Engineer: The target is 8-oxo-dGTP diphosphatase from Alteromonadales: MQQQTISIAIVRNHHEQFLISRRQAGQHLAGKWEFPGGKVENGETTENAMIRELKEEVGLTAIDYQLFDALDFQYDELHLSLHFYLVTTFAYDAVAQEGQVIKWVSGAELTEYDFPKANMSVIRRLL

The starting antibody Fv, with heavy (HC) and light (LC) chains each numbered sequentially: VH: QVQLQQSGPDVVRPGVSVKISCKGSGYTFTDRNIHWVKQSHAKSLEWIGVIDPLFDEIKYNQKFKGKAAITVDKSSSTAYLELARLTSEDSAIYYCASSHGLGILLYWGQGTSVTVSS VL: DIVLTQSPATLSVTPGDSVSLSCRASQTVDDDLHWYQQKSHESPRLLIKYADILQSGIPSRFSGSGSGTDFTLSINSVETEDFGMYFCQQNDDSPITFGAGTKLELK

Modelled complex:
Amino acid sequence: MQQQTISIAIVRNHHEQFLISRRQAGQHLAGKWEFPGGKVENGETTENAMIRELKEEVGLTAIDYQLFDALDFQYDELHLSLHFYLVTTFAYDAVAQEGQVIKWVSGAELTEYDFPKANMSVIRRLL
Amino acid sequence: QVQLQQSGPDVVRPGVSVKISCKGSGYTFTDRNIHWVKQSHAKSLEWIGVIDPLFDEIKYNQKFKGKAAITVDKSSSTAYLELARLTSEDSAIYYCASSHGLGILLYWGQGTSVTVSS
Amino acid sequence: DIVLTQSPATLSVTPGDSVSLSCRASQTVDDDLHWYQQKSHESPRLLIKYADILQSGIPSRFSGSGSGTDFTLSINSVETEDFGMYFCQQNDDSPITFGAGTKLELK
């Protein structure tokens, strides 16, 4: 049984806009949009993974955040544990650091983008 | 406001090609993908393909490979659909539509009627 | 290819009636199911995205429900402007596919 824990940052700015990205180098039309995030490493908390991934991917330092939702998914022999943090205060400006496309979009605009199923359940709660 | 303006109707003979244009306005052209959709027999909708104009990446419905060619001209904010070796089965209304990805067709052009007359 | 089966093919109603239109997918599409309206001599218009999210500018008498394989578009108190074709569309798997449509018409 293979298990992965994923931490995800839902970043909301002062204009009620959310940071989203699309990272699919070489397969841009195959990719869906996503929030910043990544795998929790051995010995790392979900909280610290969110903070690390946010800085690595877009250069933001999370300041005020809280766990917003946690979901489990089962794919055959892979179990995914997804932890979504709502980040409402942060330092620096977002800059794509991994060749991804990033955007700030309003809550109304979020549903115009293609997201994985797990993200859509969380997006419905945000709105 | 996003608008997609298509070229006018074409009546053509079998065996020739036709090229349909779709001009985008009211947004940054490379921010959205452009899809092409065929509507035949007044009801039936078939997806032809999509182009990401930022990277010039194209994905086709396999059914239309060899029939359709999708291109863009970024300088004029225009997408094109070329249909080759036309037959009466190609007579249809052709739409362009915009999306942020592969599947939610947010805004549609007015349609271009193609009639293949023998 | 994922087949979307819409029923009924035609639905004849009087303004003020409430109706439900069905779309059934040949395999799960999760919530990647969208609804379009096409009035006579017009292009399609997005009504509902992700099965149940109303597109901006669409009247609240329209709603959607369902997930997986069975989906419903509901119109509460049909108005004369609602007559036309309704299509469901999935983008869970390539190629994108549409249903054959349901015609909503005046009885």

Analyst: All structures and outcomes here come from computation, not from experiments.

Engineer: The opening round is LC I53→G, in CDR-L2, where isoleucine rests against target T111. What happens?

Analyst: The variant is predicted to bind far more weakly, and no reliable pose emerges. Glycine removes the hydrophobic side chain and may also loosen the loop.

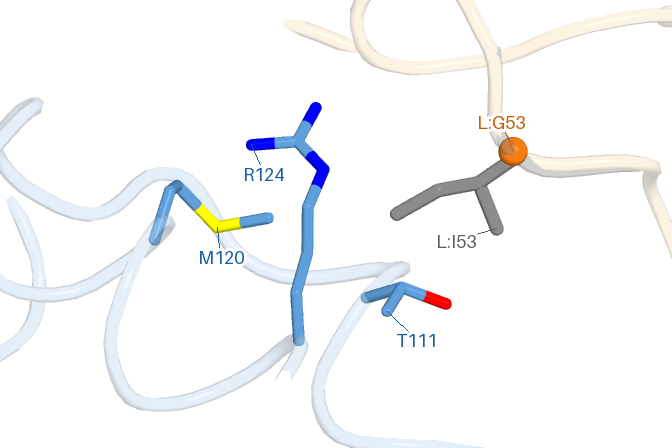
LC I53→G overlaid on the earlier pose near target T111, M120 and R124, with the old side chain gray, the new orange and target residues blue. Each close-up shows one of several predicted models, with close polar atoms joined by dashes; only those that persist from model to model count as bonds in the text.

Engineer: What about HC V50→I? This CDR-H2 valine has no consistent target contact.

Analyst: Predicted binding is essentially unchanged, so valine stays. Isoleucine reaches target L29, but LC Y50 stops packing against target T111, which may offset that.

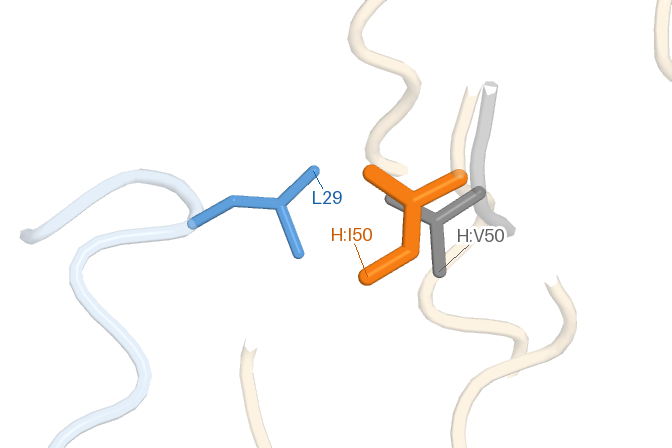
HC V50→I beside target L29.

Engineer: Next come HC E57→H, HC I104→E and LC Y50→L together. The glutamate grazes target G26, and the isoleucine skims target T111 through D114. The tyrosine packs against target T111 and M120, with backbone-mediated hydrogen bonds to Y113 and R124.

Analyst: This is a much poorer predicted binder, with no dependable pose. Losing the aromatic ring could hurt, as could placing an acid near target E112 and D114, but no single mutation can be blamed.

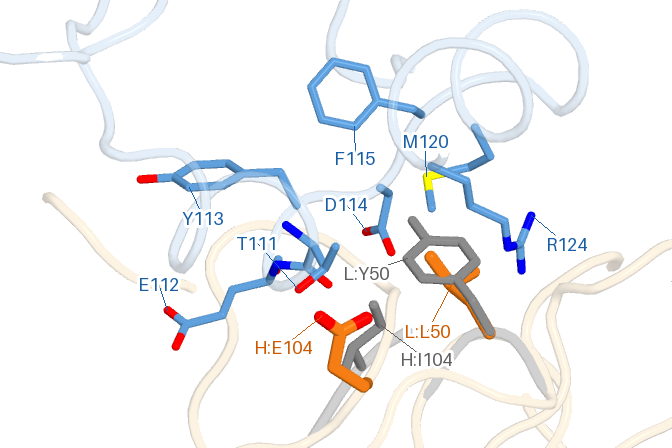
LC Y50→L and HC I104→E overlaid on the earlier pose, with target T111, E112, D114 and M120.

Engineer: And HC E57→K alone, at that CDR-H2 position brushing target G26?

Analyst: It is predicted to bind more tightly and becomes the incumbent. Lysine lies along target Q24, Q27 and L29 and hydrogen-bonds to the G26 backbone, while HC L102 gains contact with target G31. Its length and its ability to donate hydrogen bonds probably suit this loop.

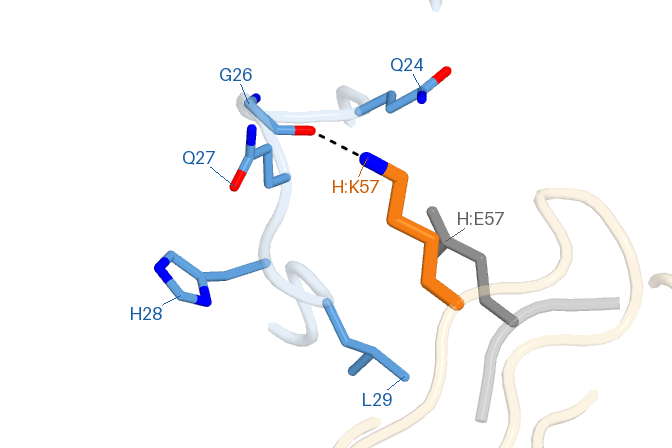
HC E57→K with target Q24, G26, Q27 and L29.

Engineer: How does HC I104→P fare? That CDR-H3 isoleucine only skims target T111 through D114.

Analyst: It makes a poorer predicted binder. Proline grazes just T111 and E112. HC H100 loses its backbone hydrogen bond to target W33, and HC D52 and K57 lose contact with target L29, suggesting that proline reshapes the loop and shifts the fit.

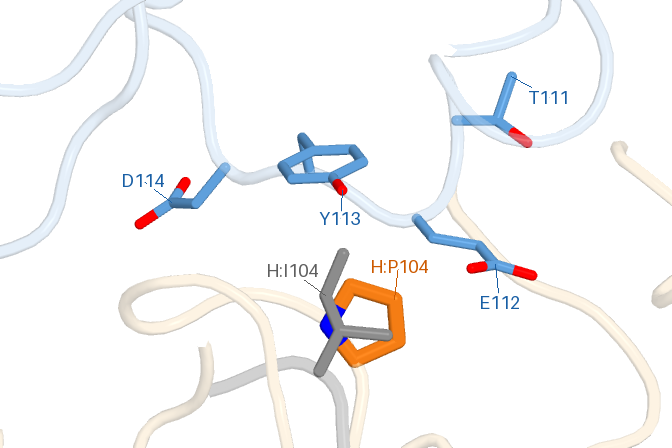
HC I104→P beside target T111, E112, Y113 and D114.

Engineer: Back at the isoleucine against target T111, what does LC I53→W do?

Analyst: Predicted binding is weaker. Tryptophan touches more of the target, adding R124 and L127 to T111, so the contacts don't explain the loss. With glycine also unfavorable, the site may prefer a medium-sized side chain.

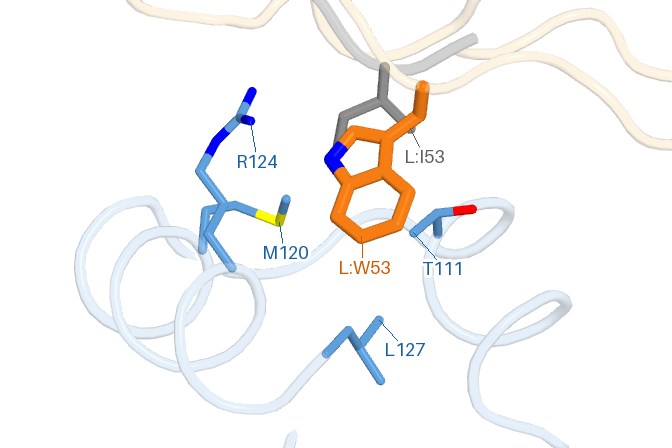
LC I53→W among target T111, M120, R124 and L127.

Engineer: Next door is LC D52→P. The aspartate forms a salt bridge with target R124.

Analyst: That one is predicted to bind much more weakly. Proline makes no lasting contact, and HC K57 loses target Q24, though HC K59 picks up target L29. The missing charge pair is the likely cause, perhaps along with strain in CDR-L2.

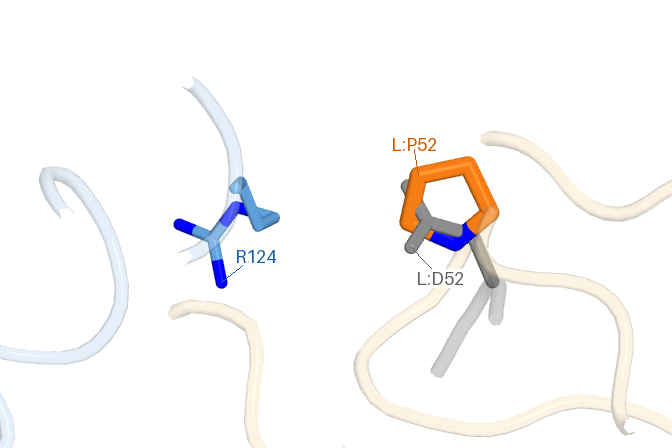
LC D52→P opposite target R124.

Engineer: What of LC Q55→H, where a CDR-L2 glutamine just brushes target E112?

Analyst: The result is a better predicted binder and the new incumbent. Histidine packs against E112, and its flat polar ring plausibly offers a firmer surface than flexible glutamine.

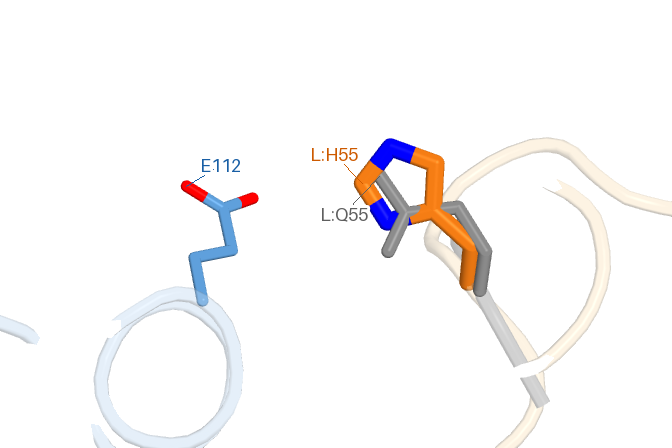
LC Q55→H beside target E112.

Engineer: This round combines HC G103→S, HC I104→P and LC Y50→W. The glycine's backbone hydrogen-bonds to target D114, and the isoleucine skims target T111 through D114. The tyrosine contacts target Y113, M120 and R124.

Analyst: Together they are predicted to bind more tightly, and all three join the incumbent. Serine keeps the D114 bond, while proline only grazes E112. Tryptophan covers target T111, D114 and M120, retains the R124 bond, and hydrogen-bonds to the backbone of T111 instead of Y113.

Elsewhere, HC D31 pairs with target K103, HC F55 meets target R23, and HC H100 bonds backbone to backbone with target D114. HC D52 and K57 lose target L29, and the lysine also loses Q24. The larger ring may help, but no mutation can take the credit alone. Proline was unfavorable by itself, so its partners may either outweigh or accommodate it.

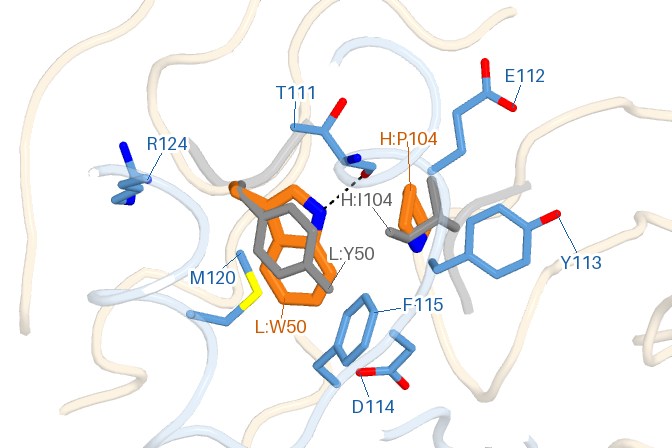
LC Y50→W and HC I104→P with target T111, E112, D114, M120 and R124.

Engineer: Does HC K59→E matter? This CDR-H2 lysine has no stable contact in the incumbent.

Analyst: It is predicted to bind about as tightly, and lysine is retained. Glutamate merely brushes target L29, so charge seems to matter little at this peripheral spot.

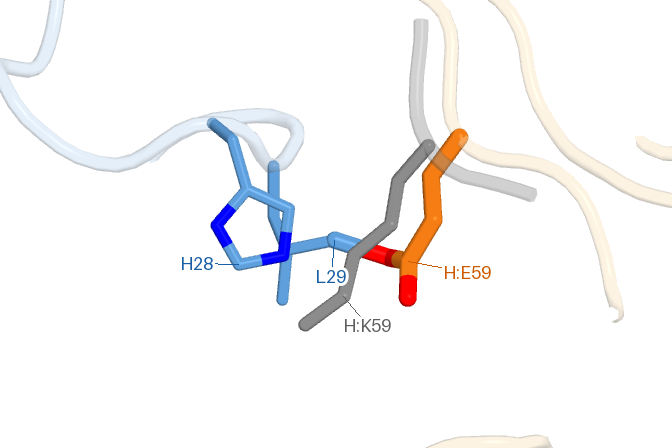
HC K59→E near target H28 and L29.

Engineer: And HC N33→K, in CDR-H1? Asparagine lightly touches target R22 and G31.

Analyst: It is a far poorer predicted binder. Lysine puts positive charge close to R22, and repulsion probably disturbs the fit. HC F55 loses target R23, and HC H100 trades its backbone bond with target D114 for one with W33.

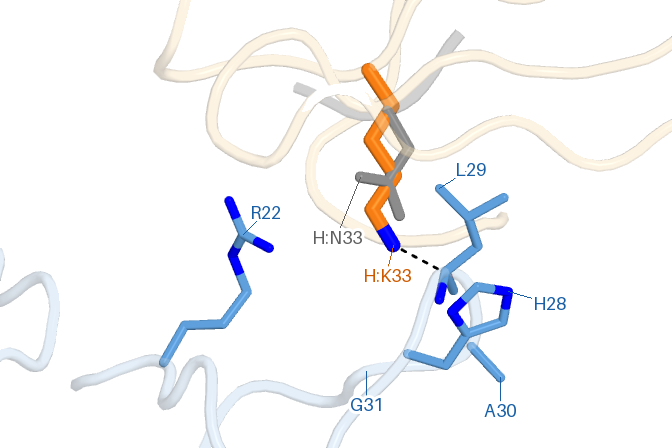
HC N33→K near target R22 and G31.

Engineer: Now take HC G101→L, HC L106→W and LC D92→K. The glycine grazes target G31, W33 and D114, the leucine sits against target E112, and the CDR-L3 aspartate pairs with target K117.

Analyst: Predicted binding is far weaker, and no credible pose remains. Extra bulk may crowd CDR-H3, and the lysine may repel K117, but these effects cannot be separated.

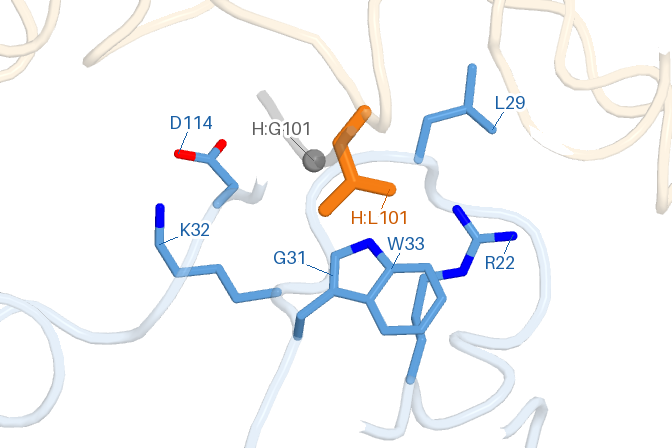
HC G101→L overlaid on the earlier pose near target G31, W33 and D114.

Engineer: What if that CDR-H3 leucine against target E112 shrinks instead, as HC L106→A?

Analyst: The variant is predicted to bind more weakly. Alanine makes no sustained contact, and LC H55 also loses its packing against E112. Leucine seems to both touch the target and support the histidine's contact.

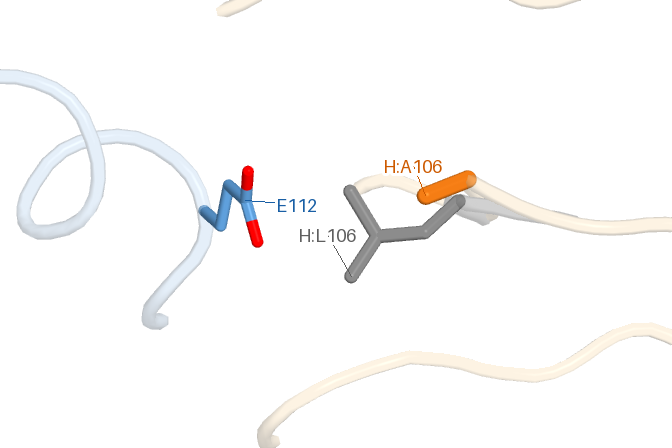
HC L106→A opposite target E112.

Engineer: How about HC L54→D? This CDR-H2 leucine leans on target V101.

Analyst: That gives a poorer predicted binder, even though aspartate forms a salt bridge with target R22. HC D52 already pairs with that arginine, so a second acid probably adds too little to replace the hydrophobic contact.

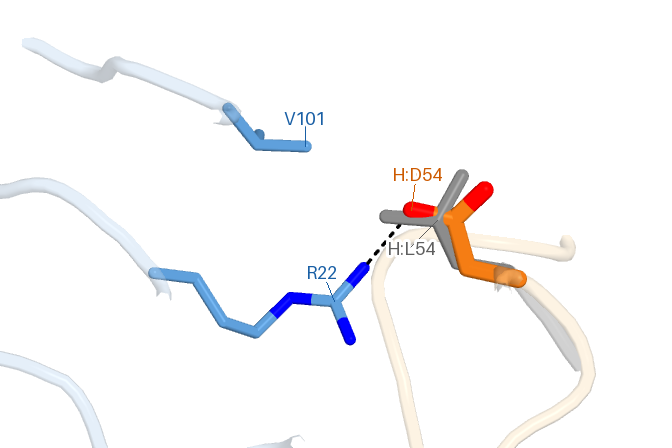
HC L54→D with target R22 and V101.

Engineer: And HC D52→H, replacing that CDR-H2 salt bridge partner of target R22?

Analyst: It is predicted to bind far more weakly. Histidine only grazes R22 and, being mostly neutral, presumably cannot replace the carboxylate.

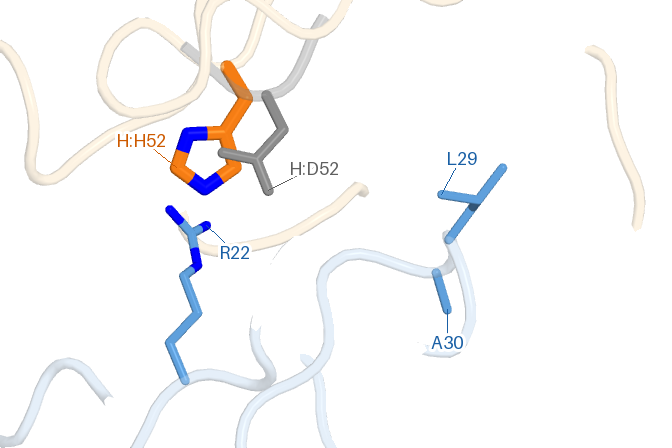
HC D52→H near target R22, L29 and A30.

Engineer: Which design is best overall?

Analyst: The incumbent from round nine, a far better predicted binder than the start, with a confidently modelled interface. It carries HC E57→K, G103→S and I104→P, plus LC Y50→W and Q55→H: VH: QVQLQQSGPDVVRPGVSVKISCKGSGYTFTDRNIHWVKQSHAKSLEWIGVIDPLFDKIKYNQKFKGKAAITVDKSSSTAYLELARLTSEDSAIYYCASSHGLSPLLYWGQGTSVTVSS VL: DIVLTQSPATLSVTPGDSVSLSCRASQTVDDDLHWYQQKSHESPRLLIKWADILHSGIPSRFSGSGSGTDFTLSINSVETEDFGMYFCQQNDDSPITFGAGTKLELK

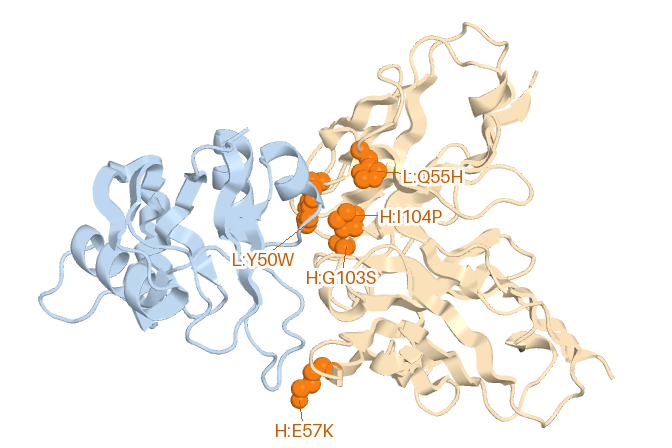
The final complex, with the target pale blue, the binder pale orange and changed side chains as orange spheres.

Engineer: So what does this target want from a binder?

Analyst: The predictions favor acids facing its basic residues, most clearly HC D52 at target R22 and LC D52 at target R124. LC D31 also pairs with R124, LC D30 and D92 with target K117, and HC D31 with target K103, though none of these is tested alone.

They also favor well-fitted packing: leucine at HC 54 on target V101, isoleucine at LC 53 on target T111, and leucine at HC 106 with histidine at LC 55 on target E112. The better designs keep an aromatic at LC 50, against target M120. The backbones of HC H100, L102 and S103 hold target D114, and lysine at HC 57 suits the target loop around A25, where it ends up resting.

The predictions argue against removing the key acids, placing positive charge beside target R22, trimming the packing residues or oversizing LC 53. Extra contacts, even a new salt bridge, do not guarantee tighter predicted binding.